# Substitutions in a nanobody against an XRE family regulator

The target is an XRE family transcriptional regulator from Lacticaseibacillus, or possibly one domain of it. Its site combines helical surface with neighbouring loops and presents both charged and hydrophobic side chains. The binder is a nanobody of 125 residues.

Target sequence: MAEKDQISAFSREIIDFQRKNHLTDTEMALNSHVSVEHIHNIKSMREMPDSSVVATLKDYMEHKPSGK

Starting binder sequence: EVQLLESGGGEVQPGGSLRLSCAASGFTFDGGAMSWYRQAPGKQREWVSTIYVNGGTNYAESVKGRFTISRDNAKNTLYLQMSSLRAEDTAVYYCAKYSLERDDDDDFDELKEYWGQGTLVTVKP

The predicted pose of the binder on its target:
Amino acid sequence: MAEKDQISAFSREIIDFQRKNHLTDTEMALNSHVSVEHIHNIKSMREMPDSSVVATLKDYMEHKPSGK
Amino acid sequence: EVQLLESGGGEVQPGGSLRLSCAASGFTFDGGAMSWYRQAPGKQREWVSTIYVNGGTNYAESVKGRFTISRDNAKNTLYLQMSSLRAEDTAVYYCAKYSLERDDDDDFDELKEYWGQGTLVTVKP
Repeated sequence: MAEKDQISAFSREIIDFQRKNHLTDTEMALNSHVSVEHIHNIKSMREMPDSSVVATLKDYMEHKPSGK
Repeated sequence: EVQLLESGGGEVQPGGSLRLSCAASGFTFDGGAMSWYRQAPGKQREWVSTIYVNGGTNYAESVKGRFTISRDNAKNTLYLQMSSLRAEDTAVYYCAKYSLERDDDDDFDELKEYWGQGTLVTVKP
């Protein structure tokens, strides 16, 4: 199912992160320095995510400040 | 209601070709990626190929160079062109659609998966 589907795994990671941290796309974009459009396109699986954008978002999610 | 219906499966000789179709209703293709998966008897379902809204594609290593995923947005139909078929390609093939939807209960996004019923491809010995 979704765990074995590498294609959707990152989209689900972002969705789960936003849910746990109560973040909008706009808040996440401001904090991660990735555009709202990139975040939305990755979450909705409209585009194959660029590897540098993936790395930036993963680093942000790993080290997010506790203030939300 | 989102519905997916695969067709085009059948029996084929080794080295042969088939074209699978997946007719979609209840949504337009511009809402998310679509994929083909397959499941051989006694095996776990495996990913085959994905096409993104912008036309980008990706393939499992076992099918690269032999299978081509495509879609026709006007017909709301996903395709898998299979060539150079081998016995190990024998499986039920499923199409899947991903959709980012708002969860009415908690106001957050959810990535939904929709699956067809499958179409059997048999590559004869």

Residues are numbered sequentially along each chain, without an antibody numbering scheme. All structures and all effects on binding are computed rather than measured. Each variant is built on the best design so far, called the baseline, and compared with it.

## Asparagine 58 to lysine

This variant is predicted to bind more tightly than the starting design. In CDR2, Asn58 only grazes target Met48, whereas Lys58 rests against both Met48 and Ile7. Lysine has a long hydrocarbon stem, which plausibly lets it reach and cover this hydrophobic pair. Although binder Tyr98 loses its hydrogen bond to target Asp5, the variant becomes the baseline.

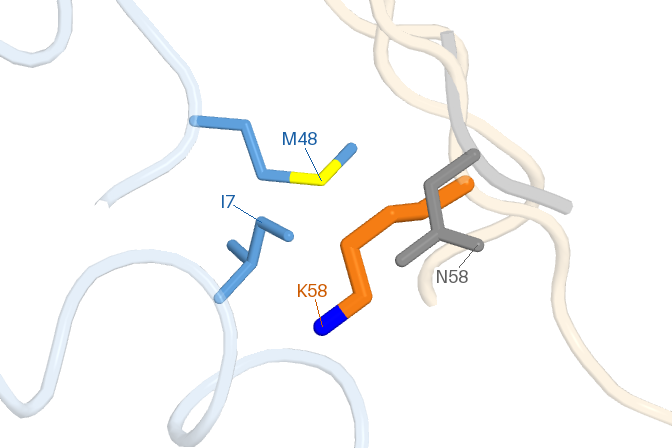
Asparagine 58 to lysine, with the old side chain in gray, the new one in orange, and target Ile7 and Met48 in blue. Each close-up shows one of several predicted models, with close polar atoms joined by dashes; the discussion ignores those that don't recur across predictions.

## Tyrosine 52 to glutamate and aspartate 109 to threonine

Predicted binding falls sharply. In the baseline, binder Tyr52 lies along the target loop from Met45 to Met48, and binder Asp109 forms a salt bridge with target Lys43. The variant cannot be placed reliably on the target, so its contacts are unknown. Losing the ring, the acid or both could be responsible, and neither substitution is kept.

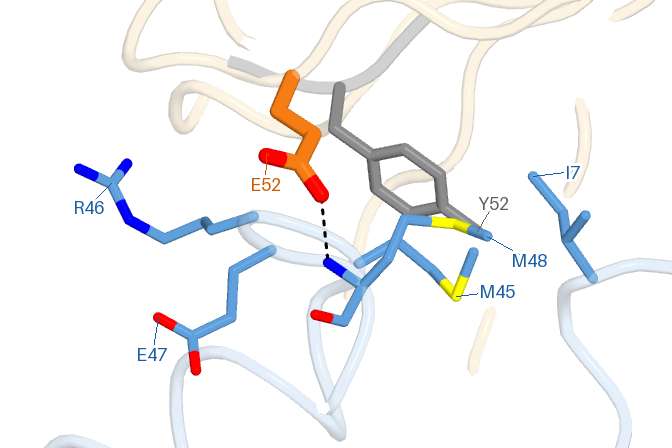
Tyrosine 52 to glutamate, with target Ile7 and Met45 through Met48.

## Aspartate 106 to glutamate

The computed binding is on par with the baseline. In CDR3, Asp106 forms a salt bridge with target Arg19, while the longer Glu106 finds no lasting partner. That bridge seems to contribute little, as is common for charges exposed to water. Asp106 stays.

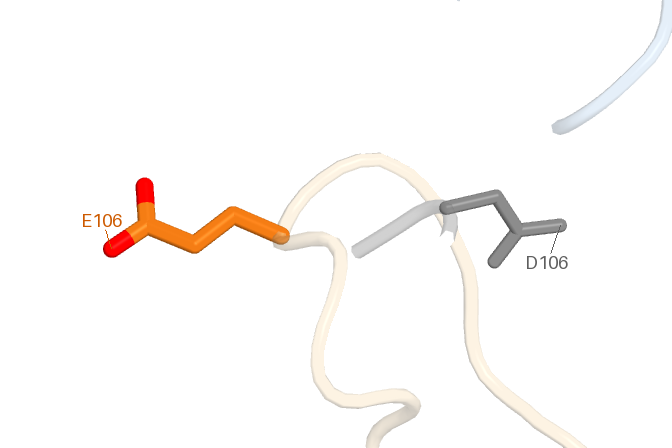
Aspartate 106 to glutamate, with the old binder laid onto the new pose and no target residue near enough to draw.

## Aspartate 109 to glutamate and glutamate 113 to valine

Introduce this pair and predicted binding improves. Like the aspartate, binder Glu109 bridges to target Lys43, makes a backbone hydrogen bond with Arg19 and sits near the like charge of Asp25. Binder Val113 gives up a salt bridge with target Arg12 and hardly reaches that residue.

Elsewhere, binder Tyr37 gains a hydrogen bond to target Asp5, while binder Phe108 leaves target Gln18 and His22. These contacts do not clearly explain the gain. Both substitutions enter the baseline.

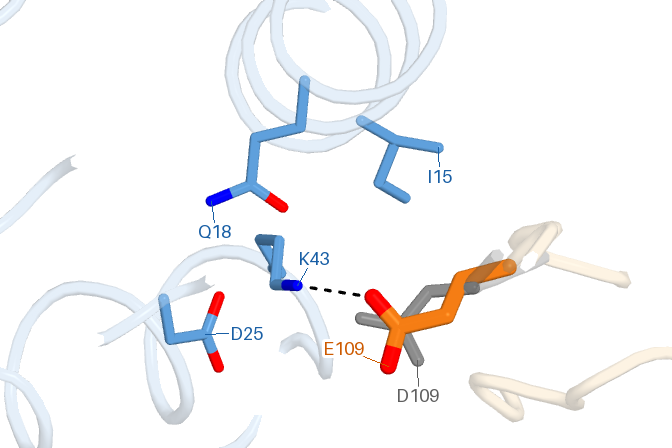
Aspartate 109 to glutamate, with target Ile15, Gln18, Asp25 and Lys43.

## Aspartate 104 to proline

The modelled interaction is unaffected. Neither residue holds a steady contact with the target, and this part of CDR3 apparently tolerates proline's restricted backbone. The baseline keeps Asp104.

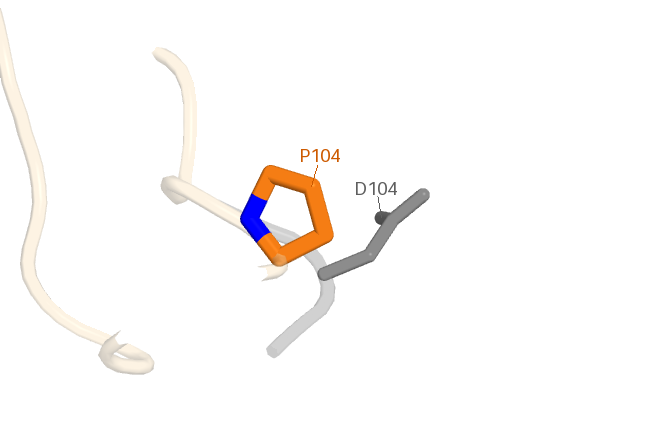
Aspartate 104 to proline, with no target residue close enough to show.

## Aspartate 30 to glutamate and leucine 100 to tyrosine

This variant is expected to bind less tightly than the baseline. In CDR1, Glu30 loses the backbone hydrogen bond that Asp30 makes with target Arg46. Binder Tyr100 keeps leucine's contacts with target Ile15, Lys43 and Ser44, reaches His40 and hydrogen bonds to Lys43.

However, binder Glu109 loses its salt bridge to that lysine. The bulkier ring may gain contacts at a neighbour's expense, though the change at position 30 could also be the cost. Both are dropped.

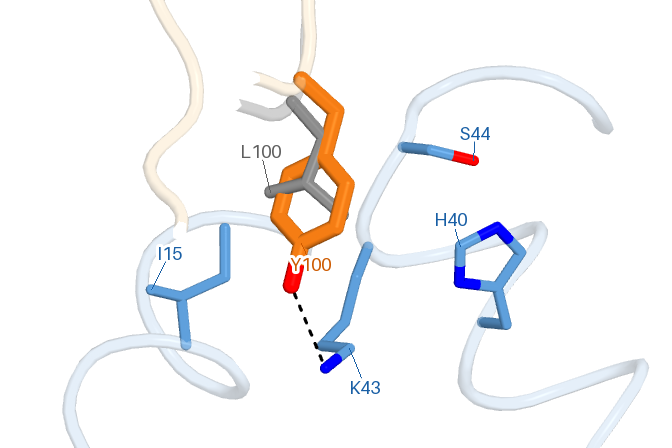
Leucine 100 to tyrosine, with target Ile15, His40, Lys43 and Ser44.

## Tyrosine 52 to phenylalanine

Predicted binding holds level. Binder Phe52 covers the same target stretch, Met45 to Met48, and also touches Ile7. This suggests that the ring does the work and the hydroxyl is dispensable. Tyr52 remains.

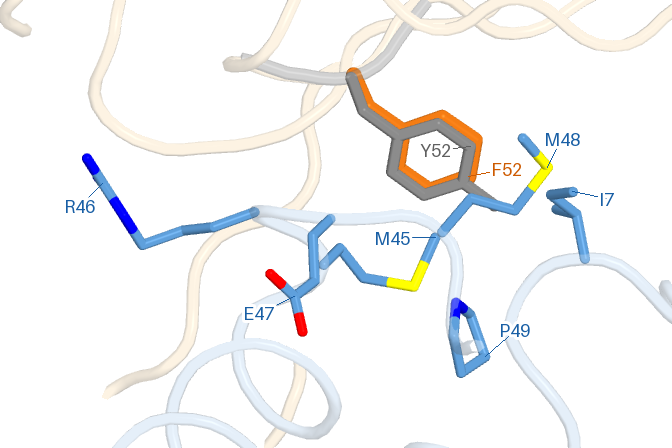
Tyrosine 52 to phenylalanine, with target Ile7 and Met45 through Pro49.

## Alanine 33 to phenylalanine and valine 53 to glutamate

The computed binding is far looser. In the baseline, binder Ala33 and Val53 make backbone-to-backbone hydrogen bonds with target Met45 and Arg46, respectively. Both bonds vanish, although Phe33 still touches Met45 and Glu53 gains a salt bridge with Arg46. The larger side chains probably disturb the close fit of the two backbones, and the pair is discarded.

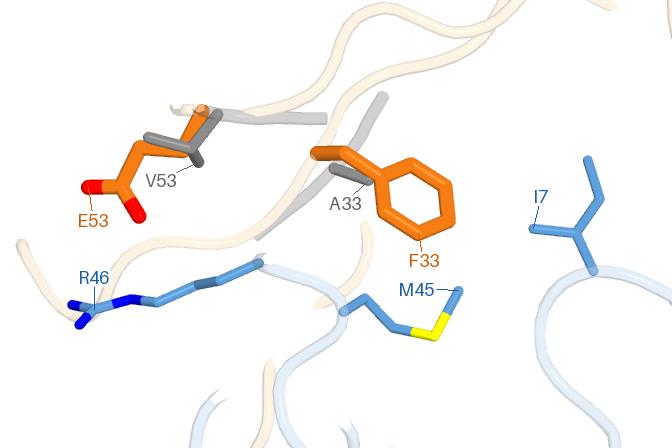
Alanine 33 to phenylalanine and valine 53 to glutamate, with target Ile7, Met45 and Arg46.

## Tyrosine 52 to leucine and leucine 111 to lysine

These substitutions bring a steep decline in predicted binding. No trustworthy pose emerges, so we can reason only from the old contacts. Binder position 52 loses the ring that covers the target loop. Binder Leu111 lies against target Arg12 and Met45, where lysine would put a positive charge beside another. Either could hurt, and the baseline stands.

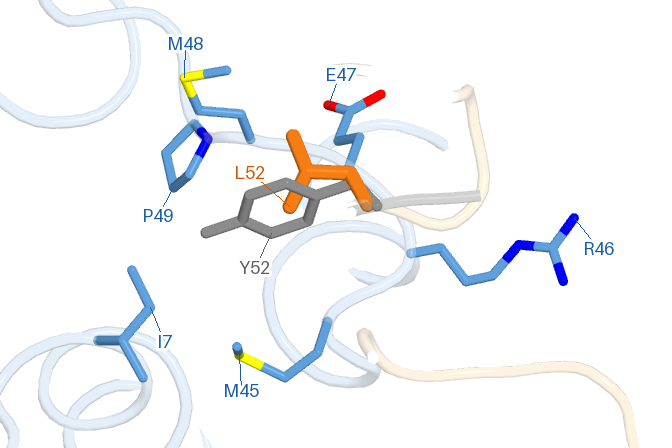
Tyrosine 52 to leucine, laid onto the earlier design's pose, with target Ile7 and Met45 through Pro49.

## Tyrosine 52 to histidine and glutamate 109 to aspartate

The modelled interaction is disfavoured. Binder His52 hydrogen bonds to the backbone of target Met45, but its packing shrinks to Glu47 and Met48. Binder Asp109 keeps the glutamate's contacts. The smaller, more polar ring is therefore the likelier cause, though it is not tested alone. Neither substitution is kept.

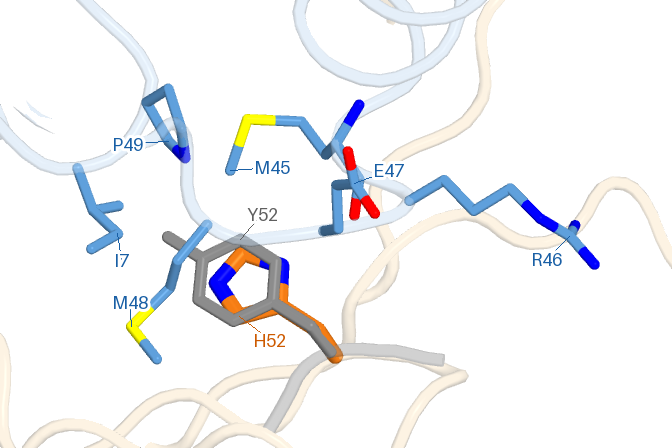
Tyrosine 52 to histidine, with target Ile7 and Met45 through Pro49.

## Glycine 32 to tyrosine and glycine 56 to lysine

This variant is predicted to bind more tightly than the baseline. Binder Lys56 settles against target Met48, which glycine only brushes. Binder Gly32 skims target Ser44 to Arg46, whereas Tyr32 has no stable target contact.

CDR1 also adjusts: the backbone hydrogen bond to target Arg46 passes from Asp30 to Gly31, and Ala33 loses its bond to target Met45. Better cover of Met48 or stiffer loops could explain the gain. Both substitutions are carried forward.

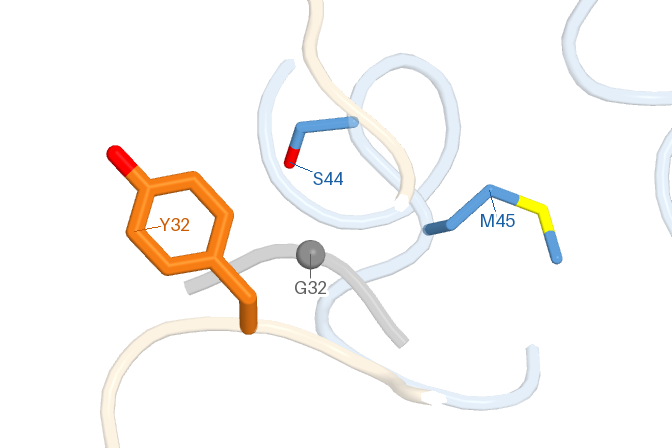
Glycine 32 to tyrosine, with target Ser44 and Met45.

## Lysine 58 to glutamine and glutamate 109 to glycine

Predicted binding goes down. Binder Gln58 still meets target Ile7 and Met48. Binder Gly109 makes a backbone hydrogen bond with target Arg19 but cannot bridge to Lys43. The missing acid is a plausible cause, although glutamine may contribute. The baseline is unchanged.

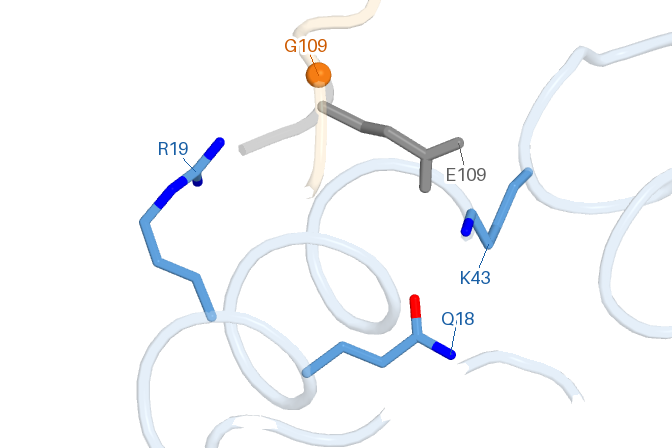
Glutamate 109 to glycine, with target Gln18, Arg19 and Lys43.

## Tyrosine 52 to phenylalanine on the current baseline

Computed binding again matches the baseline. Binder Phe52 keeps tyrosine's contacts with target Met45, Glu47 and Met48 and adds Ile7 and Arg46. The hydroxyl still appears unnecessary, but removing it brings no gain, so Tyr52 stays.

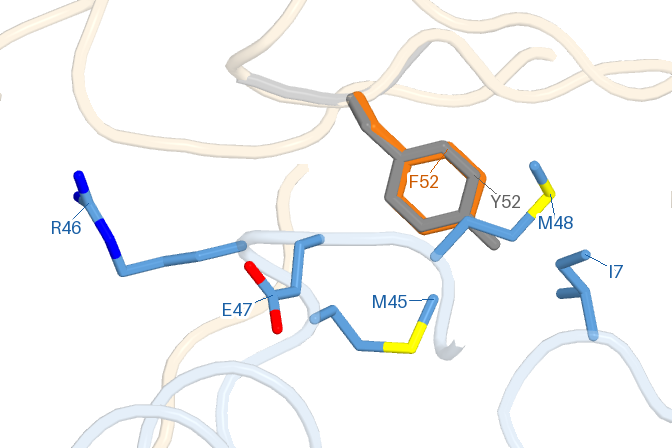
Tyrosine 52 to phenylalanine, with target Ile7 and Met45 through Met48.

## Phenylalanine 108 to aspartate

Make this substitution and predicted binding does not shift. Binder Phe108 leans on target Arg19, and Asp108 keeps that contact while adding a salt bridge. The cost of stripping water from the charges may cancel their attraction. Phe108 is retained.

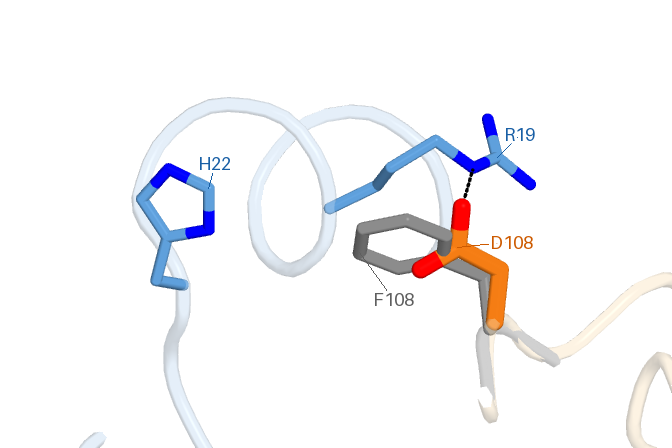
Phenylalanine 108 to aspartate, with target Arg19 and His22.

## Glycine 31 to aspartate

The modelled interaction is essentially unaffected. Binder Asp31 preserves glycine's backbone hydrogen bond to target Arg46 and adds a salt bridge with it. Once more, an extra ion pair seems to be worth little, and Gly31 stays.

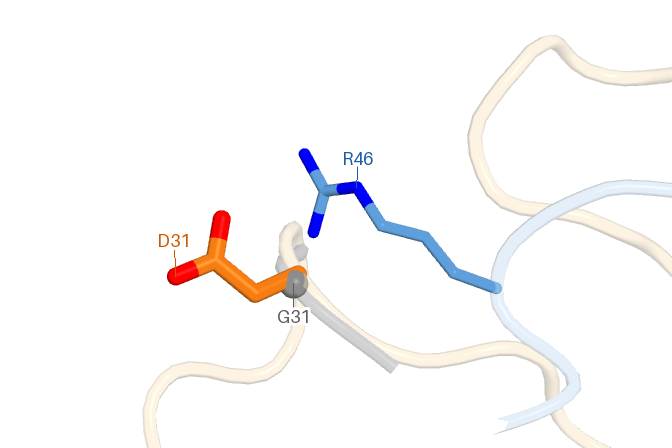
Glycine 31 to aspartate, with target Arg46.

## Lysine 56 to phenylalanine and glutamate 109 to aspartate

This variant is expected to bind about as tightly as the baseline. Binder Phe56 covers target Met48 as lysine does, while binder Asp109 keeps the bridge to target Lys43 and adds a backbone hydrogen bond with Arg19. Unless opposing effects cancel, position 56 needs no charge and either acid serves at 109. Neither substitution is adopted.

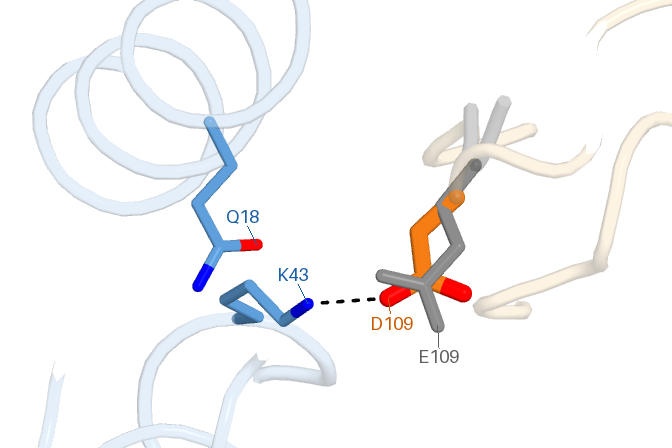
Glutamate 109 to aspartate, with target Gln18 and Lys43.

## The final design

The best design carries glycine 32 to tyrosine, glycine 56 to lysine, asparagine 58 to lysine, aspartate 109 to glutamate and glutamate 113 to valine. It is predicted to bind far better than the start, and its interface is modelled with confidence.

Final sequence: EVQLLESGGGEVQPGGSLRLSCAASGFTFDGYAMSWYRQAPGKQREWVSTIYVNGKTKYAESVKGRFTISRDNAKNTLYLQMSSLRAEDTAVYYCAKYSLERDDDDDFEELKVYWGQGTLVTVKP

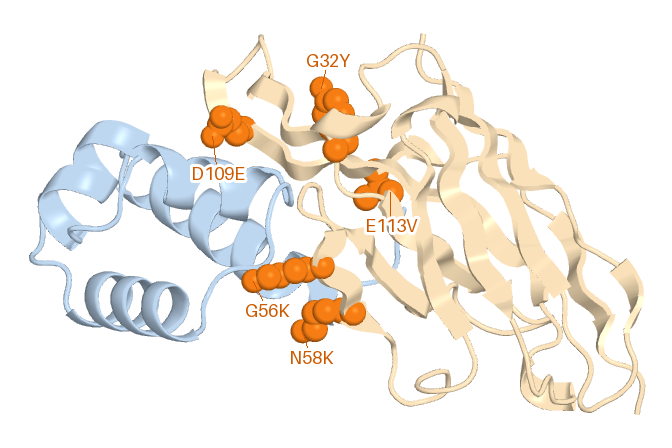
The final complex, with the target in pale blue, the binder in pale orange and side chains that differ from the start as orange spheres.

## What this target wants from a binder

The predictions favour covering target Ile7 and the loop from Met45 to Met48. Binder position 52 does best with tyrosine or phenylalanine; variants with glutamate, leucine or histidine there fare worse, though each carries a second substitution. Long side chains at binder positions 56 and 58 reach target Met48, with Lys58 supported by a substitution made alone. Compact residues at 33 and 53 appear to suit the close approach to this loop, so avoid enlarging both.

Along the target helices, the predictions favour keeping an acid at binder position 109 to pair with target Lys43. They also favour retaining binder Leu100 against target Ile15, Lys43 and Ser44, and binder Leu111 against target Arg12 and Met45. Paired substitutions caution against extra bulk at 100 or positive charge at 111. Added salt bridges to target Arg19 or Arg46 bring no predicted gain, so preserving the packing and the Lys43 pairing is the better priority.